Minibinder design against NADH-quinone oxidoreductase subunit C

The starting design was an 83-residue helical minibinder directed at NADH-quinone oxidoreductase subunit C from Geotalea uraniireducens. All structures and effects described here are model predictions, and none was checked by experiment.

Target sequence: MADMAENNRAVIKLREKFASSILEVKEFRGEVTVIVRKEDIVALCKFLKEELRYNLLTDVTAVDYLGKDPRFMVVYNIYSIPNKDRLRIKAPVTEGECTIDTVCGVWTTANWLEREAYDLMGIIFKNHPDLRRIMMTDDWVGHPLRKDYPLQGPDREPYKGRLS

Starting design: DKEEEVEKFLNKLLEEVKEELREAMKKGLSPRELLRLLKRATAKIFRKLYEKFELDEKMWEKIQKRMFKFKKEFKEELRKHFQ

Predicted starting complex, target first:
């Protein structure tokens, strides 16, 4: 399984240029996932778009692994229209430093996708041009898709240290 | 009239996704499971569109805006359902 992912063209090119940034490569059912250090996300995504022609960002989301460290995984689903090829990039993010640099400079669609992830999961996208809530009201406290969010509805207090 | 064909096809696919999600809600899937299903279903929509139409980046941007509105409406429905 890992050997098939290592033969993927994008994986080969990423290892040539970003070897120290790659934490893990895996493949499930024909989909290749590359797990990378968050510090390199902008340069790596720029390379993927400009050199490898992944010109479509279809989603930005986060997974909450409550009880694990790092607690969060930021997930980018990207696609190459000309090559008809998709790739998933994941970046682990700790609860104590719940930030990652914006990729708005790579794909303009990242603007609202990152706002969605911030609003619902509390990932801070550093240098985002307009990072504010898009689904919940501005005075909403907490991030409703986190696993430790209370089920009673909008409350001001469930999460308070993760926005730095 | 390619835009009209794309819109009609997209509308059909989005109604199918909406029905699938509502069935999953009746089956008791969690909010997180429903959001994962939404993401999988919308990814399939993108795939079907590029297989059927050759669209430029401007049209893809319009499609993504439409997909965002759809996701936002469903997430609001989800919030009310689990409130």
């Amino acid at each position: 399984m890992a050997d098939m992912a290592e033969n993927n063209r994008a994986v080969i090119k990423l290892r040539e240029k970003f070897a120290s940034s790659i934490l893990e490569v895996k493949e499930f059912r024909g989909e290749v996932t590359v797990i990378v250090r968050k510090e390199d996300i902008v340069a790596l995504c720029k390379f993927l778009k400009e050199e490898l022609r992944y010109n479509l960002l279809t989603d930005v989301t986060a997974v909450d692994y409550l009880g694990k460290d790092p607690r969060f995984m930021v997930v980018y689903n990207i696609y190459s229209i000309p090559n008809k090829d998709r790739l998933r990039i994941k970046a682990p993010v700790t609860e104590g430093e719940c930030t990652i640099d914006t990729v708005c400079g790579v794909w303009t669609t990242a603007n609202w996708l990152e706002r969605e992830a911030y609003d619902l999961m509390g990932i801070i996208f550093k240098n985002h041009p307009d990072l504010r809530r898009i689904m919940m009201t501005d005075d909403w406290v907490g991030h409703p898709l986190r696993k430790d969010y209370p089920l009673q509805g909008p409350d001001r207090e469930p999460y308070k240290g993760r926005l730095s | 009239d390619k835009e009209e064909e794309v819109e009609k096809f997209l509308n059909k696919l989005l109604e199918e996704v909406k029905e699938e999600l509502r069935e999953a809600m009746k089956k008791g899937l969690s909010p997180r499971e429903l959001l994962r299903l939404l993401k999988r279903a919308t990814a399939k929509i993108f795939r079907k569109l590029y297989e059927k139409f050759e669209l430029d980046e401007k049209m893809w941007e319009k499609i993504q805006k439409r997909m965002f509105k759809f996701k936002k409406e469903f997430k609001e429905e989800l919030r009310k359902h689990f409130q």

The binder lay against the target through helices 2 and 3. On helix 2, K39, F46 and Y50 rested on target T61, T58 and Y79, respectively, while R47 sat near the like-charged target R86. On helix 3, W60 packed against target L56, and Q64 touched target T109 and hydrogen-bonded to the backbone of target L57. Further along, K65 met target W112, F68 met target W112 and I134, and K75 reached target M135.

Each variant was made from, and compared with, the best design so far, called the parent. Residues belong to the binder unless marked as the target's.

Variant 1. F46->Y/Y50->M changed the helix 2 aromatics resting on target T58 and Y79. The result was a far better predicted binder and became the parent. Y46 stayed on target T58, while M50 reached both target Y79 and R86. The binder shifted, bringing E57 onto target I81 and taking Q64 off target T109. Flexible methionine may fit between the two target side chains better than a rigid ring, though the mutations cannot be credited separately.

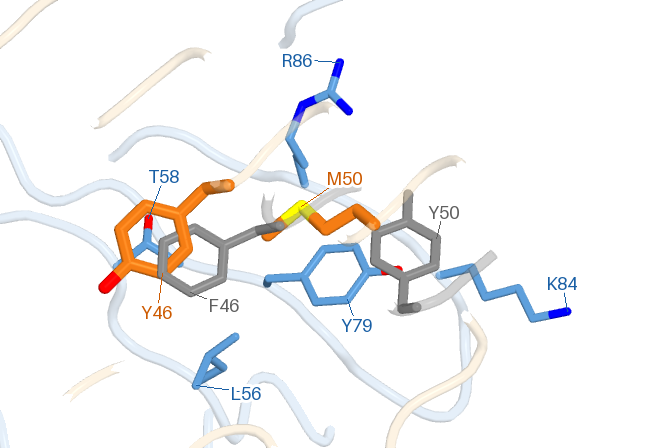
Y50->M and F46->Y near target T58, Y79 and R86, with old side chains gray, new ones orange and target residues blue. Throughout, dashed lines are the polar contacts of just the one model drawn; the description keeps to bonds found in a majority of the models.

Variant 2. R32->E/Y46->N replaced the ring on target T58 and an arginine that lay along target L145 and K147, hydrogen-bonding to the backbone of target L145 and R146. The calculation disfavored the pair. Both new residues only grazed the target, and the binder moved. Glutamate cannot donate arginine's hydrogen bonds, and asparagine offers less surface than tyrosine, so either loss could have been responsible.

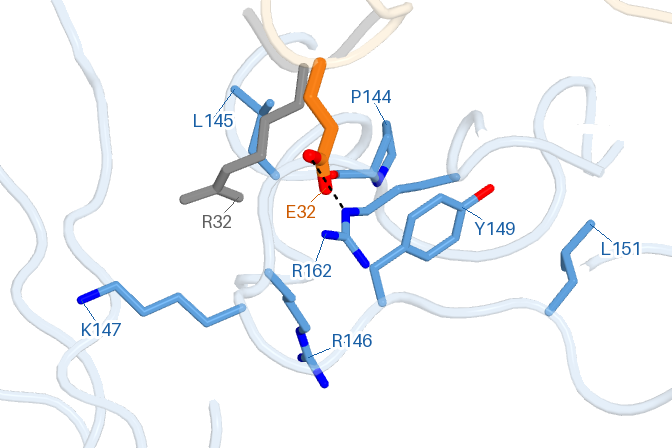
R32->E beside target P144, L145, R146 and K147.

Variant 3. E57->A trimmed a helix 3 side chain that leaned on target I81. This was predicted to be tolerated, with no clear gain, and the parent was kept. Alanine hardly reached the isoleucine, suggesting that the contact contributed little.

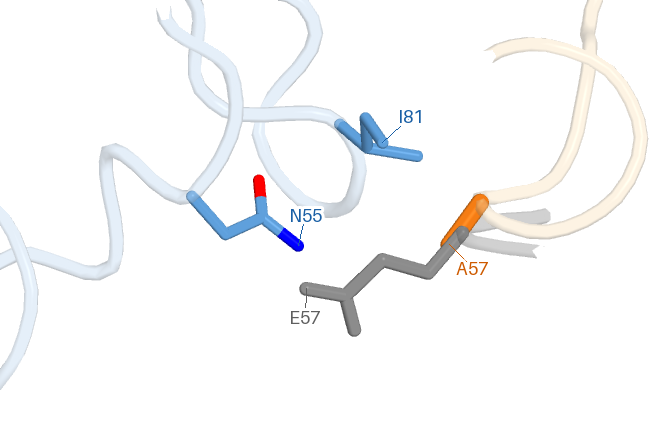
E57->A near target N55 and I81.

Variant 4. M50->A/K65->Y altered the methionine on target Y79 and R86, along with a lysine that no longer had a steady partner. The variant scored far below the parent. Neither new residue held a contact with the target. The lost methionine packing is a plausible cause, but the tyrosine may also have carried a cost.

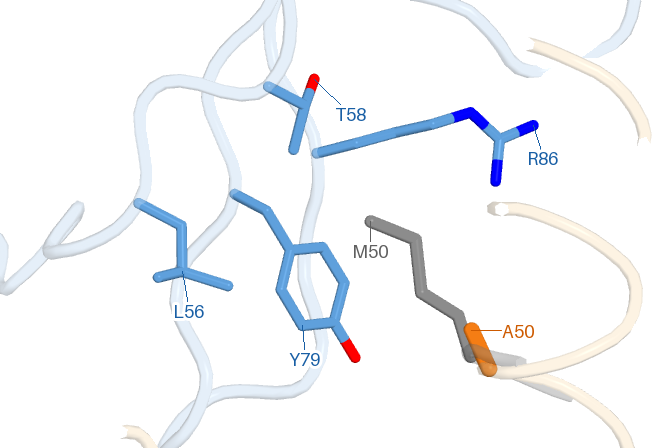
M50->A facing target L56, T58, Y79 and R86.

Variant 5. F68->M exchanged the helix 3 ring that lay against target W112. Predicted binding was essentially unchanged, and F68 was retained. Methionine packed on the same tryptophan, so hydrophobic bulk seemed sufficient here, with or without a ring.

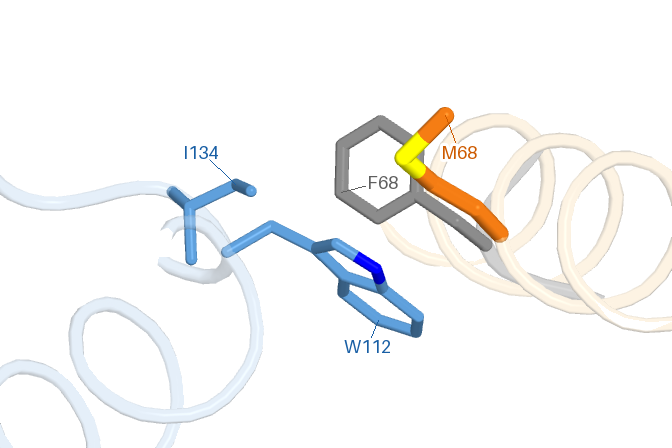
F68->M beside target W112 and I134.

Variant 6. K65->Y/K71->W changed the unpartnered lysine again, together with one that formed a salt bridge to target E116. The combination was predicted to be very damaging. W71 packed on target M135 but could not replace the salt bridge, Y65 found no partner, and M50 lost target R86. Removing the charge pair may explain the drop. However, K65->Y was also present in variant 4, and could have contributed to both results.

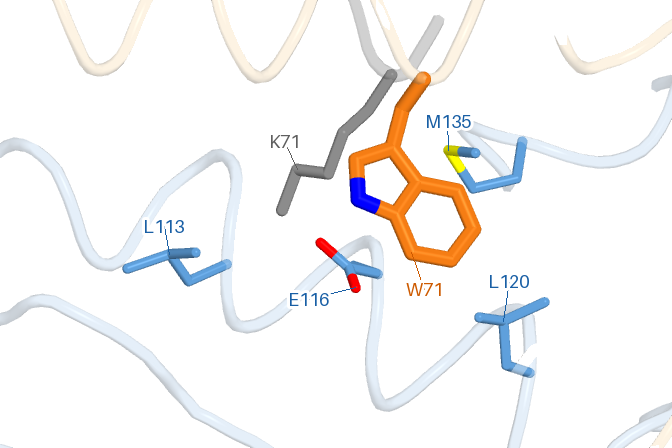
K71->W among target L113, E116, L120 and M135.

Variant 7. E54->D/K75->L shortened a loop residue paired with target K84 and replaced a lysine that bridged to target E116 and touched target M135. The calculation favored this variant, making it the new parent. D54 kept the salt bridge, L75 packed on target W112 and M135, and a shift brought F68 onto target T109. Leucine probably suited these nonpolar neighbors well enough to offset the lost charge pair, although D54 may share the credit.

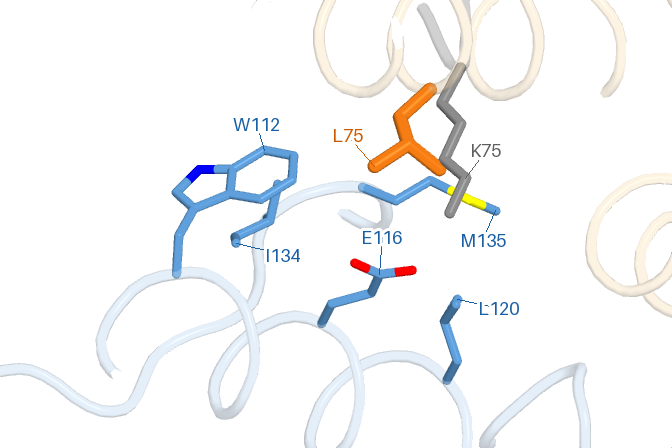
K75->L among target W112, E116, I134 and M135.

Variant 8. H81->Q altered a residue near the end of helix 3 that had no steady contact. It scored level with the parent and was not carried forward. Glutamine also stayed clear of the target, and although a shift put R79 on target M136, this brought no evident benefit.

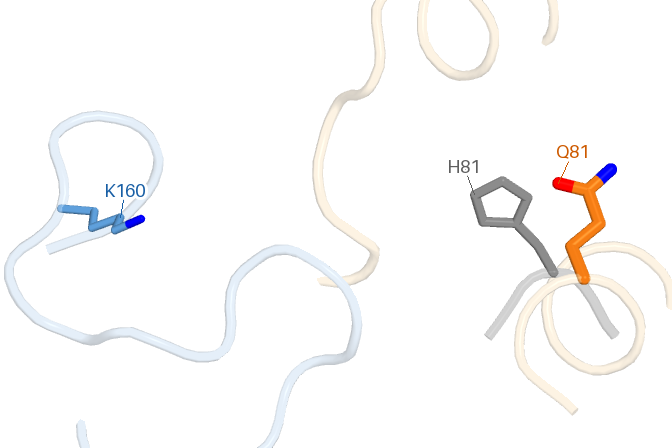
H81->Q shown with target K160.

Variant 9. M50->L/K72->H changed the methionine spanning target Y79 and R86 and a lysine that brushed target W112. This was a much poorer predicted binder. L50 retained only target Y79, and H72 grazed target I134. As the binder shifted, R47 lost target R86 and L35 lost target L120, while E57 gained a hydrogen bond to target N55. Like alanine, leucine may lack the reach needed at position 50, but again a second mutation clouded the comparison.

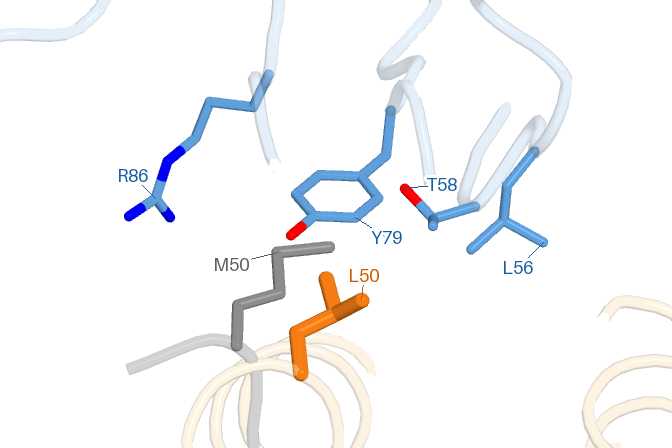
M50->L facing target L56, T58, Y79 and R86.

Variant 10. P31->M/K71->R replaced a helix 2 proline with no steady contact and the lysine that lay on target W112 and paired with target E116. The variant was predicted to bind better and took over as parent. M31 packed on target M136 and P144. R71 preserved the lysine's contacts and added a salt bridge to target D59, as arginine's broad charged group can engage two carboxylates. Either addition could account for the gain.

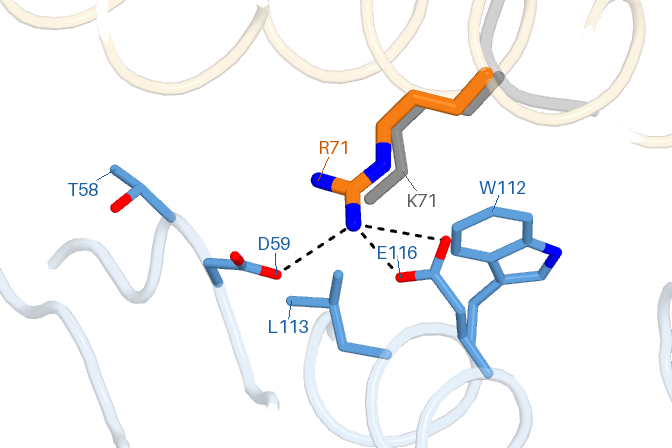
K71->R with target T58, D59, W112 and E116.

Variant 11. Y46->D/R47->E put acids in place of the ring on target T58 and the arginine lying against target R86. The design scored below the parent. E47 formed a salt bridge with target R86 but also approached the like-charged target E31, and D46 scarcely reached target T58. The binder shifted, and M31, L35 and K39 each lost a contact. The new charge pair apparently did not repay the lost packing.

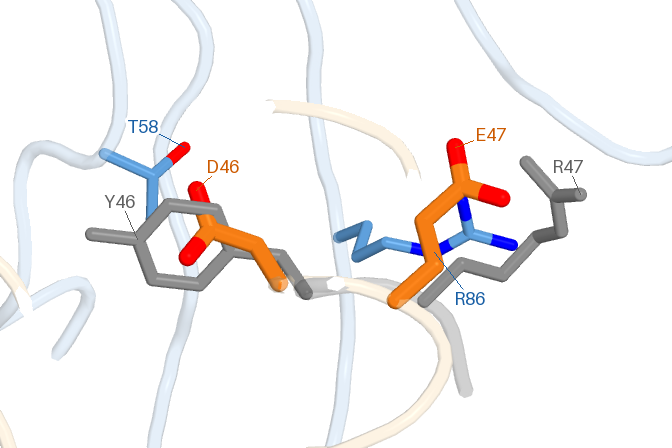
R47->E and Y46->D near target T58 and R86.

Variant 12. Y46->H/K72->V changed the same tyrosine and the lysine at the edge of target W112. The variant was predicted to bind worse. H46 still packed on target T58 and V72 skimmed target I134, while F68 traded target T109 and L113 for target I134. The smaller, more polar ring or the rearrangement around F68 may have mattered, but the contacts did not settle which.

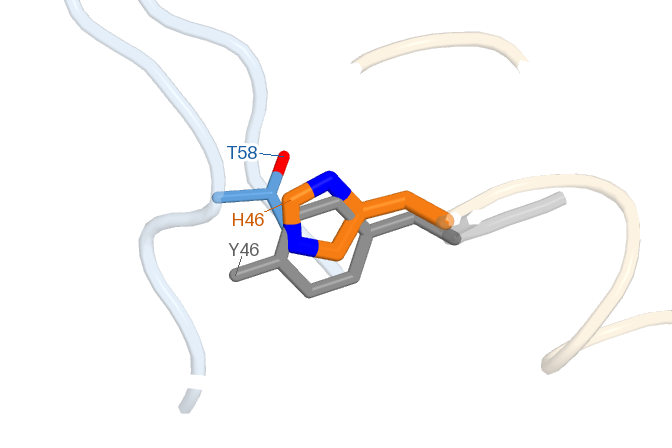
Y46->H against target T58.

Variant 13. L38->Y enlarged a helix 2 residue that had no steady contact with the target. The mutation was predicted to be advantageous and was carried forward. Y38 packed against target E116 and hydrogen-bonded to it, while R71 gained a hydrogen bond to the backbone of target T58 and K39 left target T61. Tyrosine probably supplied both the length and the hydroxyl needed to engage the glutamate. Here the gain belonged to a single mutation.

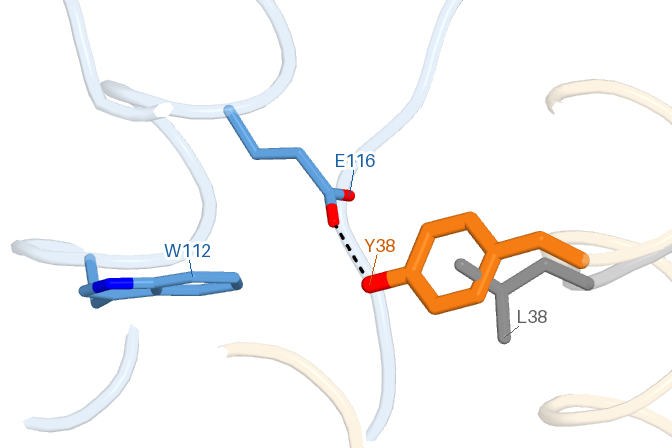
L38->Y beside target W112 and E116.

Variant 14. D54->E/E57->Q restored glutamate beside target K84 and neutralized a residue that touched target I81 and hydrogen-bonded to target N55. The calculation showed no real preference, so the parent stood. E54 still lay on target K84, and Q57 kept the hydrogen bond but left target I81. This edge appeared permissive, hinting that K75->L had been the more useful half of variant 7.

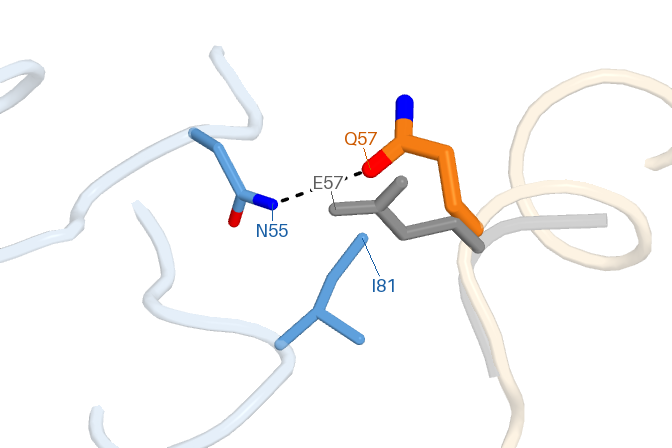
E57->Q near target N55 and I81.

Variant 15. R47->Y/E51->K replaced the arginine against target R86 and a glutamate that just reached the same residue. The pair was predicted to be neutral and was not adopted. Y47 kept the packing without the like-charge pairing, and K51 made no steady contact. The apparent repulsion may have cost little, unless the two mutations offset each other.

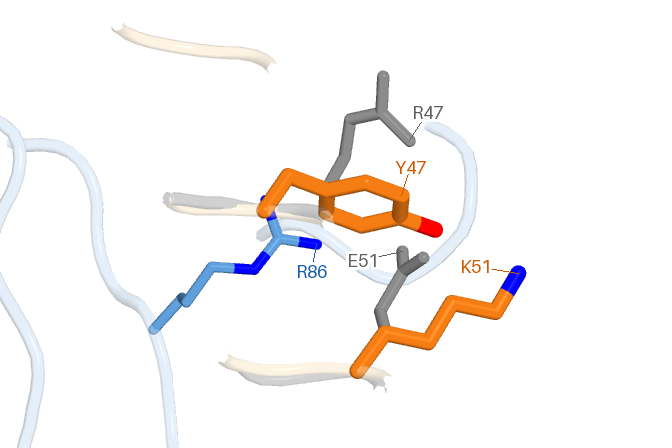
R47->Y and E51->K near target R86.

The best design was variant 13, which carried P31->M/L38->Y/F46->Y/Y50->M/E54->D/K71->R/K75->L. It was a far better predicted binder than the starting design, and its interface was modelled with confidence.

Final design: DKEEEVEKFLNKLLEEVKEELREAMKKGLSMRELLRLYKRATAKIYRKLMEKFDLDEKMWEKIQKRMFKFRKEFLEELRKHFQ

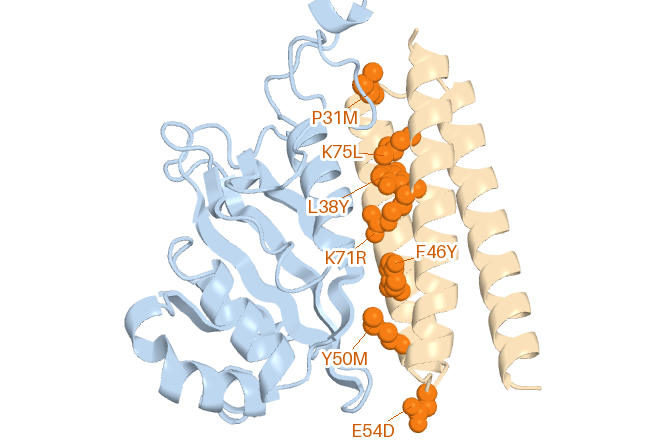
The final complex, with the target pale blue, the binder pale orange and side chains that differ from the start as orange spheres.

The predictions favored a binder that surrounded target D59 and E116 with polar partners and placed hydrophobic packing on either side. Y38 hydrogen-bonded to target E116, while K39 and R71 formed salt bridges to both acids. On helix 3, phenylalanine or methionine at 68 and leucine at 75 suited the surface around target W112 and M135. On helix 2, the preferred arrangement had tyrosine at 46 over target T58, methionine at 50 across target Y79 and R86, and methionine at 31 against target M135, M136 and P144. R32 and Q64 held the target backbone at L145 and L57, and W60 covered target L56, Y79 and I81, although positions 60 and 64 were never varied.

Positions 54, 57 and 81 tolerated the substitutions tried, as did tyrosine at 47. The calculation disfavored variants with smaller polar residues at 46, alanine or leucine at 50, glutamate at 32 or 47, tyrosine at 65, tryptophan at 71, and histidine or valine at 72. All of these were tried in pairs, so they are changes to treat with caution, and their individual costs remain uncertain.